# Design review: an antibody Fv against a DUF2283 domain-containing protein

The target is a DUF2283 domain-containing protein from Oscillatoriales, or possibly one domain of it.

Target sequence: MEITVDNAVDAAYIRLSSSEIVDSETVSDDIIFDYDKDDRVIGVEVLRFSRQQLDNLLKTIPFESESQKSELINLWNFKRAIA

Starting Fv, numbered sequentially along each chain: VH: EVQLVQSGAEVKKPGASVKVSCKASGYTFTDIGLYWVRQAPGQGLEWIGEIIPEEGEINFNEKFKSRATLTVDTSTSTAYLELSSLRSEDTAVYYCARHGFRMYWGQGTLVTVSS VL: DIQMTQSPSSLSASVGDRVTITCKASQNIDEFLAWFQQKPGKAPKGLIRSFFPANSGVPSRFSGSGSGTDFTLTISSLQPEDFATYYCQQYYNTPRTFGQGTKVEIK

Modelled complex:
């Protein structure tokens, strides 16, 4: 899992897996999901990154495991600390 | 989903101004900025500038700073590039593009400057 | 301003070849590099942002690598539809700047 942040435009991308993106859906105002061919969420575009609450993001993402969720928590907190 | 639809081609004389529009849909327009790029015939891509709607922050390529104006109309979700004091070397296709990690571009607007 | 220098300026390759295009920044840009594909008469299309697919439908044969000042776009098995011009762009600072482009022709 990787998180990339563009602080200049206040956006982030969360790469959940390396699968090909076949479709995308805006699931809330600032959260866009990228899906693979099996309708798994494989990436998340986040607008207004500085304003996003981690708890809301954790409720929104359909994690495949607790370890995936824990990895996001650690990476998110790191990226927010250095933003 | 996300779409950027630009205004039609324009023909201008040297010294005139042009205003290109870019109508956005499929996302919350005020939550991320737009940038403008141009491409002269047979040439590469040249970044003109950007506008960040929430803060109203504008950053320019220094080359265009004195002649370019970037604005938005949030009620119509439309961004504008105005380029004044046109010269023949301003002949190009002008593109708008959304910031963010998913990369969305308008279809382009050909501006031709000839006497 | 950060200058972006691509090499080669053009290349020809056969279907199935591994193709690499390099992009060098005049200063450190960390990971903040994007790759675009442009077909004749079309708007540029994002391929890779940093090292991730930038759009739906970007084939897995496209990958980005590098950091700092030296970056590479790799096409692992060139396909006929990959005929295009490829551009790199830094988004580390303003003004955003593009490489001069690399034209890829299929033999």
């Amino acid at each position: 899992m990787e998180i990339t942040v563009d602080n200049a435009v206040d956006a982030a991308y969360i790469r959940l897996s390396s699968s090909e993106i076949v479709d995308s859906e805006t699931v809330s105002d600032d959260i866009i999901f990228d899906y693979d061919k099996d309708d798994r969420v494989i990436g998340v575009e986040v607008l207004r990154f500085s304003r996003q609450q981690l708890d809301n993001l954790l409720k929104t993402i359909p994690f495949e495991s607790e370890s995936q969720k824990s990895e996001l928590i650690n990476l998110w907190n790191f990226k927010r600390a250095i933003a | 989903e996300v779409q950027l639809v630009q205004s039609g081609a324009e023909v201008k004389k040297p010294g005139a101004s042009v205003k290109v529009s870019c109508k956005a849909s499929g996302y919350t327009f005020t939550d991320i900025g737009l940038y403008w790029v141009r491409q002269a015939p047979g040439q590469g891509l040249e970044w003109i500038g950007e506008i960040i709607p929430e803060e109203g922050e504008i950053n320019f390529n220094e080359k265009f700073k004195s002649r370019a104006t970037l604005t938005v109309d949030t009620s119509t979700s439309t961004a504008y590039l105005e380029l004044s004091s046109l010269r023949s070397e301003d002949t190009a296709v002008y593109y708008c593009a959304r910031h963010g990690f998913r990369m969305y571009w308008g279809q382009g607007t050909l501006v031709t400057v000839s006497s | 301003d950060i200058q972006m220098t691509q090499s080669p300026s053009s290349l020809s390759a056969s279907v199935g070849d591994r193709v690499t295009i390099t992009c060098k920044a005049s200063q450190n840009i960390d990971e903040f590099l994007a790759w675009f594909q442009q077909k004749p008469g079309k708007a540029p299309k994002g391929l890779i942002r940093s090292f991730f697919p930038a759009n739906s439908g970007v084939p897995s044969r496209f990958s980005g690598s590098g950091s700092g000042t030296d970056f590479t776009l790799t096409i692992s098995s060139l396909q006929p539809e990959d005929f295009a011009t490829y551009y790199c762009q830094q988004y580390y600072n303003t003004p955003r700047t593009f490489g001069q482009g690399t034209k890829v022709e299929i033999k």

All structures and effects on binding described here are computed, and none is measured.

## Step 1: VH T28S + F101Y + R102Y

As far as binding the target goes, VH T28S + F101Y + R102Y is predicted to be detrimental. The variant has no reliable placement, so only the old contacts can guide us.

VH Phe101 lies against target Thr4, Val5, Asp6, Ala11, Ala12 and Tyr13, where an added hydroxyl may fit poorly. VH Arg102 forms a salt bridge with target Asp34, which tyrosine cannot do. VH Thr28 only grazes target Asp29. The starting Fv remains the working design.

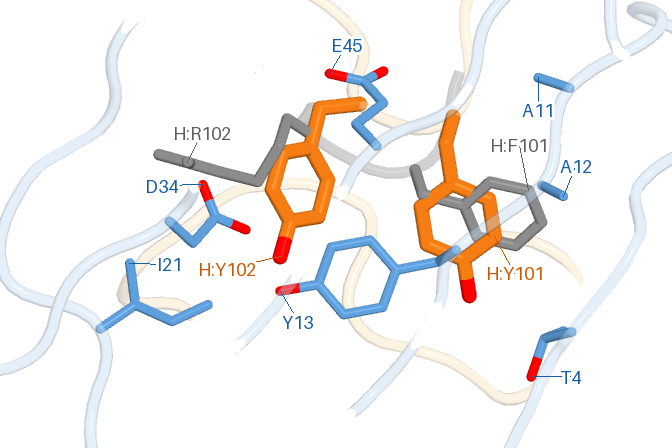
VH F101Y and R102Y near target Ala11, Tyr13, Asp34 and Glu45, with old side chains gray, new ones orange and target residues blue. Each close-up shows one of several predicted models, with close polar atoms joined by dashes; a bond that most other predictions lack is treated as absent in the text.

## Step 2: VH I32G + F101V + VL F52Y

Relative to the working design, VH I32G + F101V + VL F52Y is predicted to weaken the association greatly. Its placement is uncertain.

Glycine removes the VH side chain resting on target Leu47, and valine offers much less surface than VH Phe101. Lost hydrophobic contact is a plausible cause, though the hydroxyl added to VL Phe52, beside target Glu2, Tyr13 and Arg15, may also matter. None is kept.

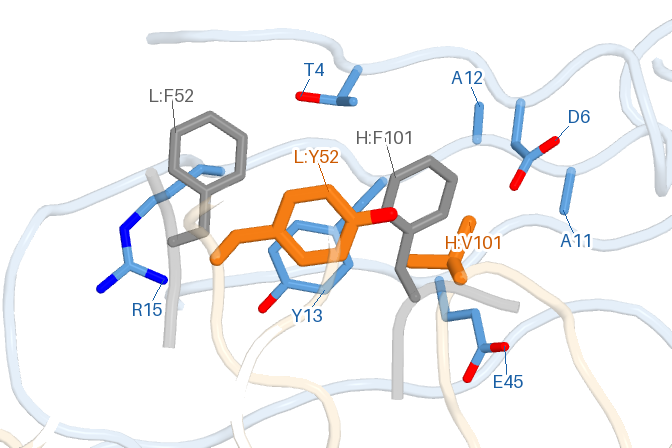
VH F101V and VL F52Y near target Thr4, Ala11, Tyr13 and Arg15.

## Step 3: VH R98Y + R102K + VL Y91W

With VH R98Y + R102K + VL Y91W, predicted affinity goes down. No dependable complex emerges.

Tyrosine cannot replace the salt bridge from VH Arg98 to target Glu45. Lysine keeps the charge of VH Arg102 near target Asp34 but has fewer hydrogen-bonding options, while VL Trp91 adds bulk beside target Asp6. Any of these could be responsible, and all are dropped.

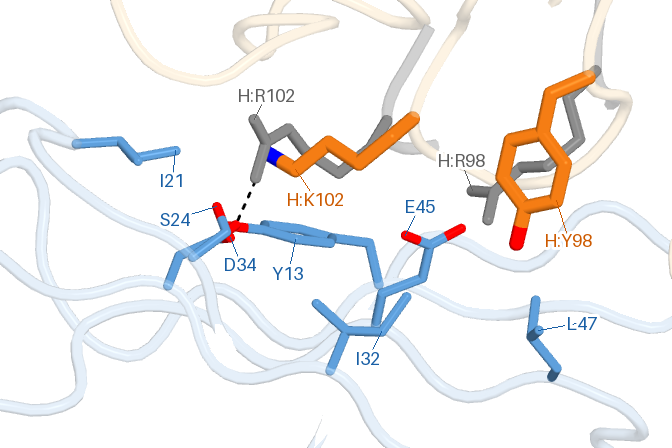
VH R102K and R98Y near target Ser24, Asp34 and Glu45.

## Step 4: VL S56F

For binding to the target, VL S56F is predicted to be highly detrimental. The Fv can no longer be placed with confidence.

VL Ser56, in CDR-L2, sits against target Ile21 and Val22, and neighboring VL Gly57 makes a backbone hydrogen bond with that isoleucine. Although the surface is hydrophobic, a large ring may disturb this close approach. Serine stays.

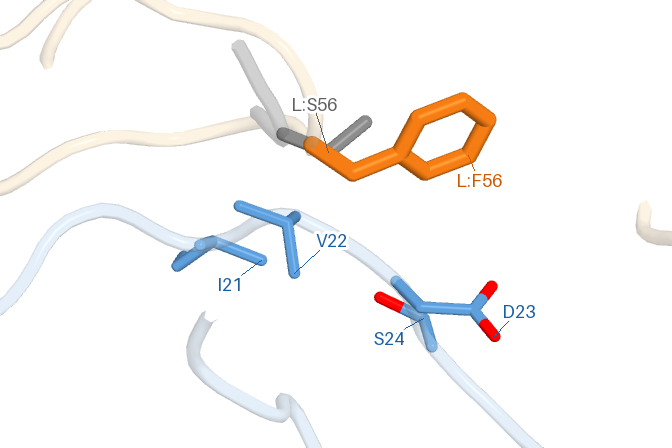
VL S56F near target Ile21, Val22, Asp23 and Ser24.

## Step 5: VH D31R + R102H + VL Y91H

Compared with the working design, VH D31R + R102H + VL Y91H is predicted to strengthen the association greatly.

In CDR-H1, VH Asp31 pairs with target Arg48 but lies close to the like-charged Asp30. Arginine reverses this arrangement: it forms salt bridges with target Asp29 and Asp30 and reaches Leu47, at the price of a like charge near Arg48. VH Thr28 also gains a hydrogen bond to target Asp29.

VH His102 gives up arginine's salt bridge to target Asp34 and hydrogen bond to Ser24. Instead it hydrogen-bonds to target Asp34 and Glu45 and rests against target Ile32, keeping its backbone bond to Glu45. VL His91 turns a simple contact with target Asp6 into a hydrogen bond.

Better pairing with the target's acidic groups probably explains the gain, but the credit cannot be divided. All three enter the working design.

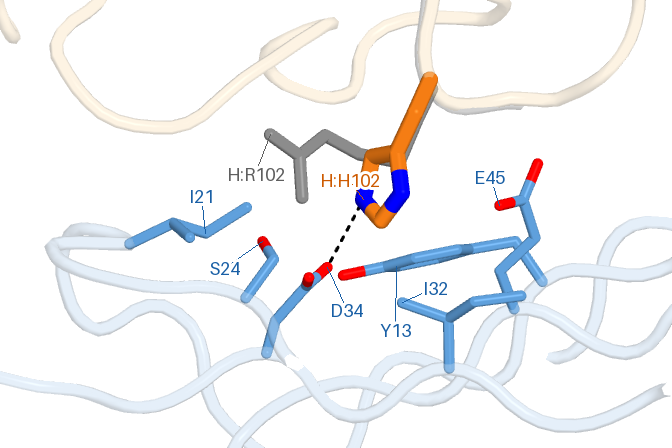
VH R102H near target Ser24, Ile32, Asp34 and Glu45.

## Step 6: VH Y27M + I32Q + VL P53I

Predicted affinity falls sharply with VH Y27M + I32Q + VL P53I.

VH Ile32 now spans target Val9 and Leu47, whereas polar glutamine retains only Leu47. VH Met27 loses tyrosine's faint contact with target Thr26, and the VH Gly26 backbone bond to that residue disappears. VL Ile53 reaches target Tyr13 as VL Phe52 leaves it. Despite some new contacts elsewhere, a loosened CDR-H1 may account for the loss. The set is discarded.

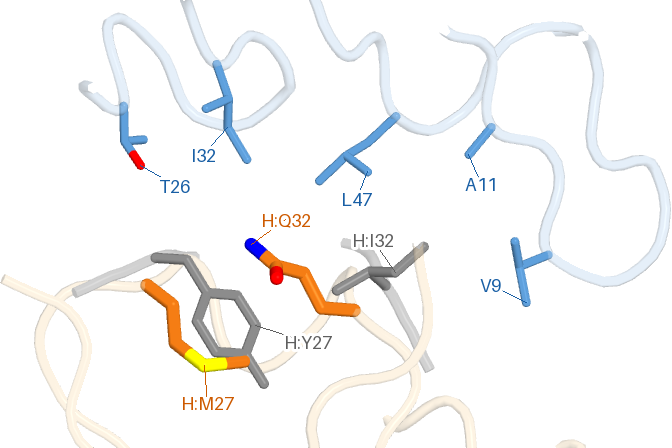
VH I32Q and Y27M near target Val9, Thr26 and Leu47.

## Step 7: VH G26R + I32V + F101L

As far as binding goes, VH G26R + I32V + F101L is expected to be very detrimental. The modelled complex is unreliable.

Arginine may constrain the backbone through which VH Gly26 bonds to target Thr26. Valine shortens the side chain between target Val9 and Leu47, and leucine removes the flat ring beside Ala11 and Tyr13. Both remain hydrophobic, so shape may matter too. The working design is unchanged.

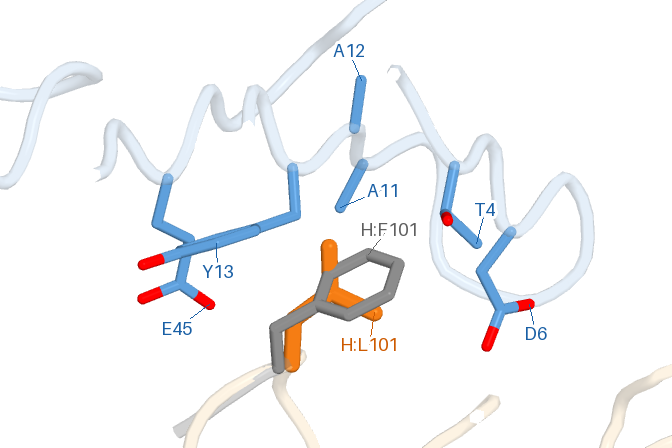
VH F101L near target Thr4, Ala11, Ala12 and Tyr13.

## Step 8: VH R31K + H102N + VL S56R

Relative to the working design, VH R31K + H102N + VL S56R is predicted to weaken the association severely. No trustworthy placement is found.

Lysine keeps the charge of VH Arg31 but lacks the broad guanidinium group that engages target Asp29 and Asp30. Asparagine can hydrogen-bond, yet lacks the VH His102 ring that meets target Ile32. VL Arg56 adds bulk by target Ile21. The cause is unresolved, and none is retained.

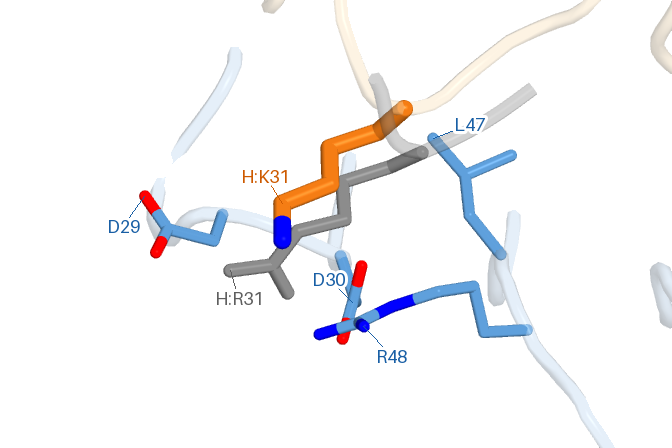
VH R31K near target Asp29, Asp30, Leu47 and Arg48.

## Step 9: VL R96Y

With VL R96Y, predicted affinity goes up.

VL Arg96, in CDR-L3, only brushes target Ala8 and Val9, and tyrosine only brushes Ala8, so the contacts do not explain the gain. A neutral ring may suit this nonpolar edge better than a charge, or may help support the Fv's loops. VL Tyr96 joins the working design.

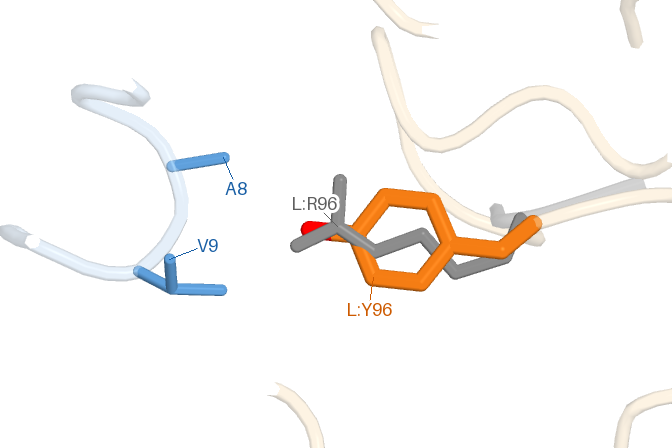
VL R96Y near target Ala8 and Val9.

## Step 10: VH E54R + F101M + VL S56T

For target binding, VH E54R + F101M + VL S56T is predicted to be strongly detrimental.

VH Glu54, in CDR-H2, forms salt bridges with target Arg48 and Arg51. Arginine there makes no lasting contact, and the neighboring bridge from VH Glu55 to target Arg51 goes too. VH Met101 and VL Thr56 keep their predecessors' partners. Charge reversal is therefore the leading suspect, though it is not tested alone. All are dropped.

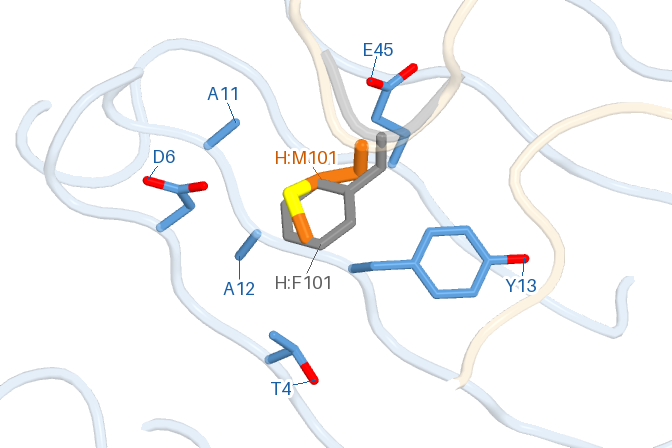
VH F101M near target Thr4, Ala11, Tyr13 and Glu45.

## Step 11: VH E54I + VL S56R + Y96W

Against the working design, VH E54I + VL S56R + Y96W is predicted to weaken the association.

VL Arg56 gains a salt bridge with target Asp23, and VL Trp96 reaches target Val9. However, VH Ile54 forfeits the bridges to target Arg48 and Arg51, and CDR-H1 loses contacts with target Val9, Thr26 and Leu47. The VH losses appear to outweigh the VL gains, and nothing carries forward.

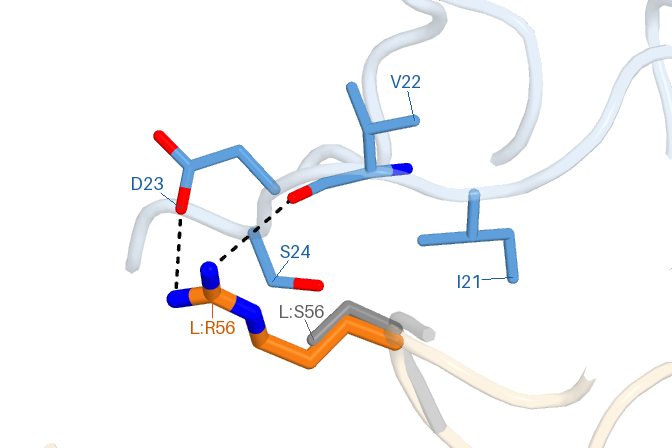
VL S56R near target Ile21, Val22 and Asp23.

## Step 12: VH G100L

Predicted affinity drops steeply with VH G100L. The variant's placement is doubtful.

VH Gly100 hardly contacts target Glu45, but it directly precedes VH Phe101 and His102, whose backbones both bond to that residue. Leucine probably crowds the site or disfavors the CDR-H3 shape those bonds need. Glycine stays.

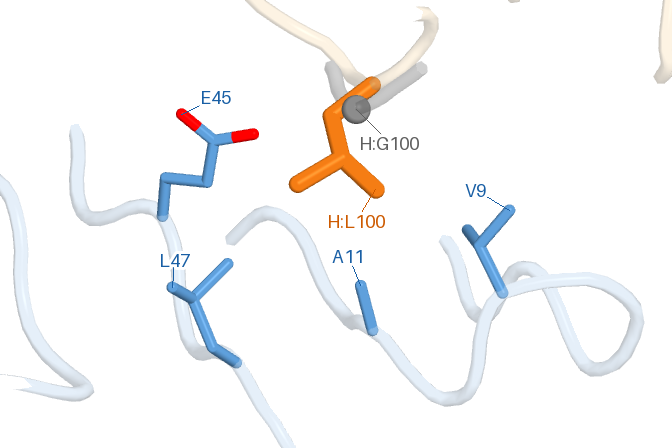
VH G100L near target Val9, Ala11, Glu45 and Leu47.

## Step 13: VH I32T + F101K + VL S56G

As far as binding the target goes, VH I32T + F101K + VL S56G is computed to be detrimental.

VH Lys101 finds a salt bridge with target Asp34 and a hydrogen bond to Tyr13, but abandons Thr4, Asp6, Ala11 and Ala12. VH Thr32 loses target Val9 and Leu47, and VL Gly56 keeps only a faint contact with target Ile21. The new polar bonds seem not to repay the lost packing, and the set is rejected.

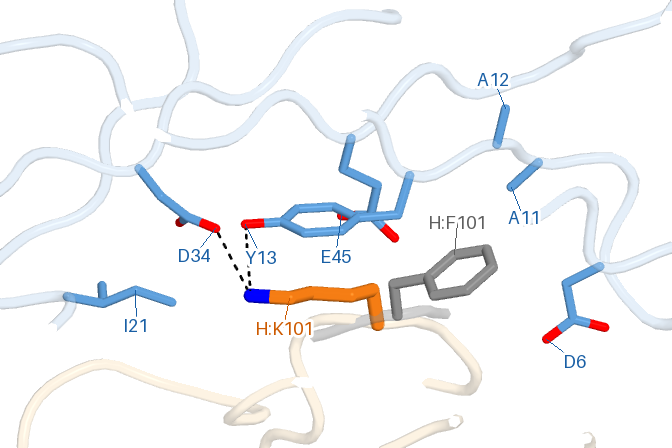
VH F101K near target Ala11, Tyr13, Asp34 and Glu45.

## Step 14: VH H99D + VL E31I + F52N

Relative to the working design, VH H99D + VL E31I + F52N is predicted to strengthen the association.

VL Asn52 gives up phenylalanine's contacts with target Glu2 and Arg15, keeps Tyr13 and adds a hydrogen bond to Thr4. Nearby, the VL Phe51 backbone now bonds to target Arg15, and framework VL Ser60 bonds to target Glu20. VH Asp99 meets target Val9 as histidine does, and VL Ile31, like glutamate, only skims target Thr4.

A smaller polar residue may let CDR-L2 settle against the target, although the other substitutions could contribute. All three are carried forward.

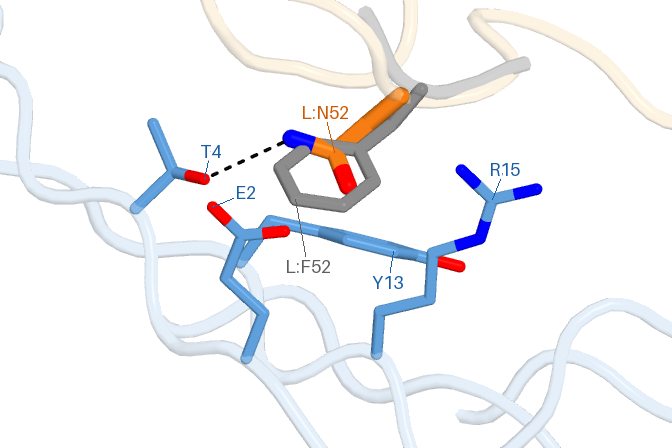
VL F52N near target Glu2, Thr4, Tyr13 and Arg15.

## Step 15: VH I32A + VL F32W + S56F

With VH I32A + VL F32W + S56F, predicted affinity goes far down.

VL Trp32 extends phenylalanine's contact with target Asp6 to Thr4 and Val5, and VL Phe56 adds target Val22. VH Ala32, meanwhile, loses target Val9 and scarcely reaches Leu47. That gap may be costly, and S56F is already unfavorable alone in step 4. Extra contacts need not mean a better fit. None is kept.

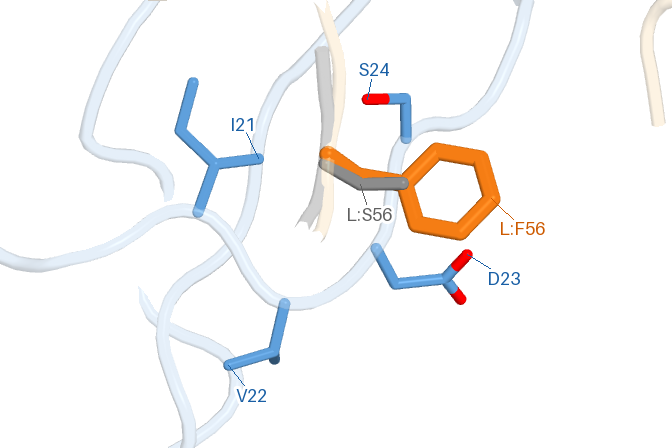
VL S56F near target Ile21, Val22 and Asp23.

## Step 16: VH R31Y + F101I + VL F51L

For binding to the target, VH R31Y + F101I + VL F51L is predicted to be highly detrimental. No convincing complex is modelled.

Tyrosine removes the VH charge facing target Asp29 and Asp30, while branched isoleucine may not fill the space of the VH Phe101 ring. VL Phe51 bonds to target Arg15 through its backbone, so any effect of leucine may be indirect. The working design stands.

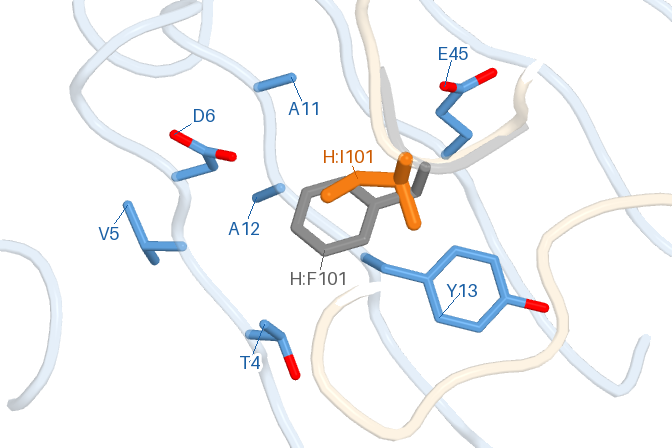
VH F101I near target Thr4, Ala11, Ala12 and Tyr13.

## Step 17: VH R31Y

Compared with the working design, VH R31Y is predicted to weaken the association.

Tyrosine still touches target Asp29, Asp30, Leu47 and Arg48, and replaces the like-charge approach to Arg48 with a hydrogen bond. But the salt bridges vanish, along with the bonds from VH Gly26 to target Thr26 and from VH Thr28 to target Asp29. Arginine appears to steady the whole loop, and it stays.

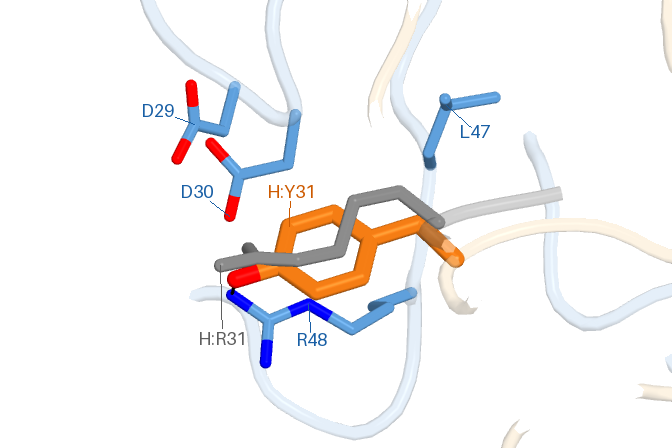
VH R31Y near target Asp29, Asp30, Leu47 and Arg48.

## The resulting design

The best design is that of step 14, carrying VH D31R + H99D + R102H and VL E31I + F52N + Y91H + R96Y. It has a confidently modelled interface and is predicted to bind far better than the starting Fv.

Final sequence: VH: EVQLVQSGAEVKKPGASVKVSCKASGYTFTRIGLYWVRQAPGQGLEWIGEIIPEEGEINFNEKFKSRATLTVDTSTSTAYLELSSLRSEDTAVYYCARDGFHMYWGQGTLVTVSS VL: DIQMTQSPSSLSASVGDRVTITCKASQNIDIFLAWFQQKPGKAPKGLIRSFNPANSGVPSRFSGSGSGTDFTLTISSLQPEDFATYYCQQHYNTPYTFGQGTKVEIK

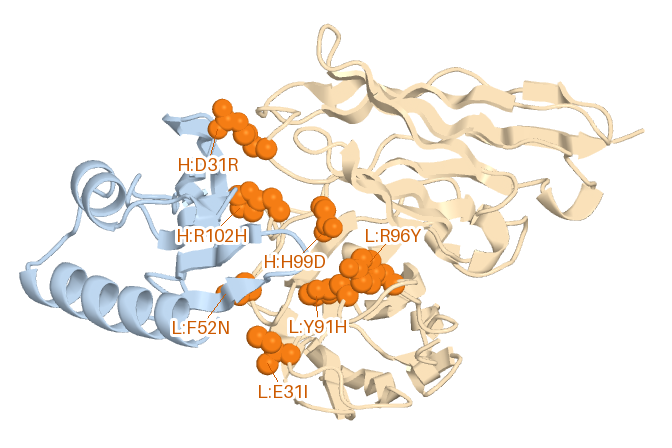
The final complex, with the target pale blue, the Fv pale orange and side chains that differ from the start as orange spheres.

## What this target wants

The predictions favor local charge matching. VH Arg31 serves target Asp29 and Asp30, while VH Glu54 and Glu55 face the basic patch of target Arg48 and Arg51. VH Arg98 pairs with target Glu45, and VL Arg49 with target Asp6.

They also favor compact hydrogen-bonding residues: VH His102 at target Asp34 and Glu45, VL His91 at target Asp6, and VL Asn52 at target Thr4. Each arrives in a combination, so its individual worth is uncertain. At VL 96, tyrosine is preferred to arginine on its own.

Hydrophobic contact rests on VH Phe101, against target Ala11, Ala12 and Tyr13, and VH Ile32, between target Val9 and Leu47. Every variant replacing either fares worse, though always alongside other substitutions.

The clearest things to avoid are leucine for VH Gly100, phenylalanine for VL Ser56 and tyrosine for VH Arg31, each unfavorable alone. More broadly, the predictions favor small residues where backbones approach the target closely, and disfavor trading established salt bridges or packing for new contacts elsewhere.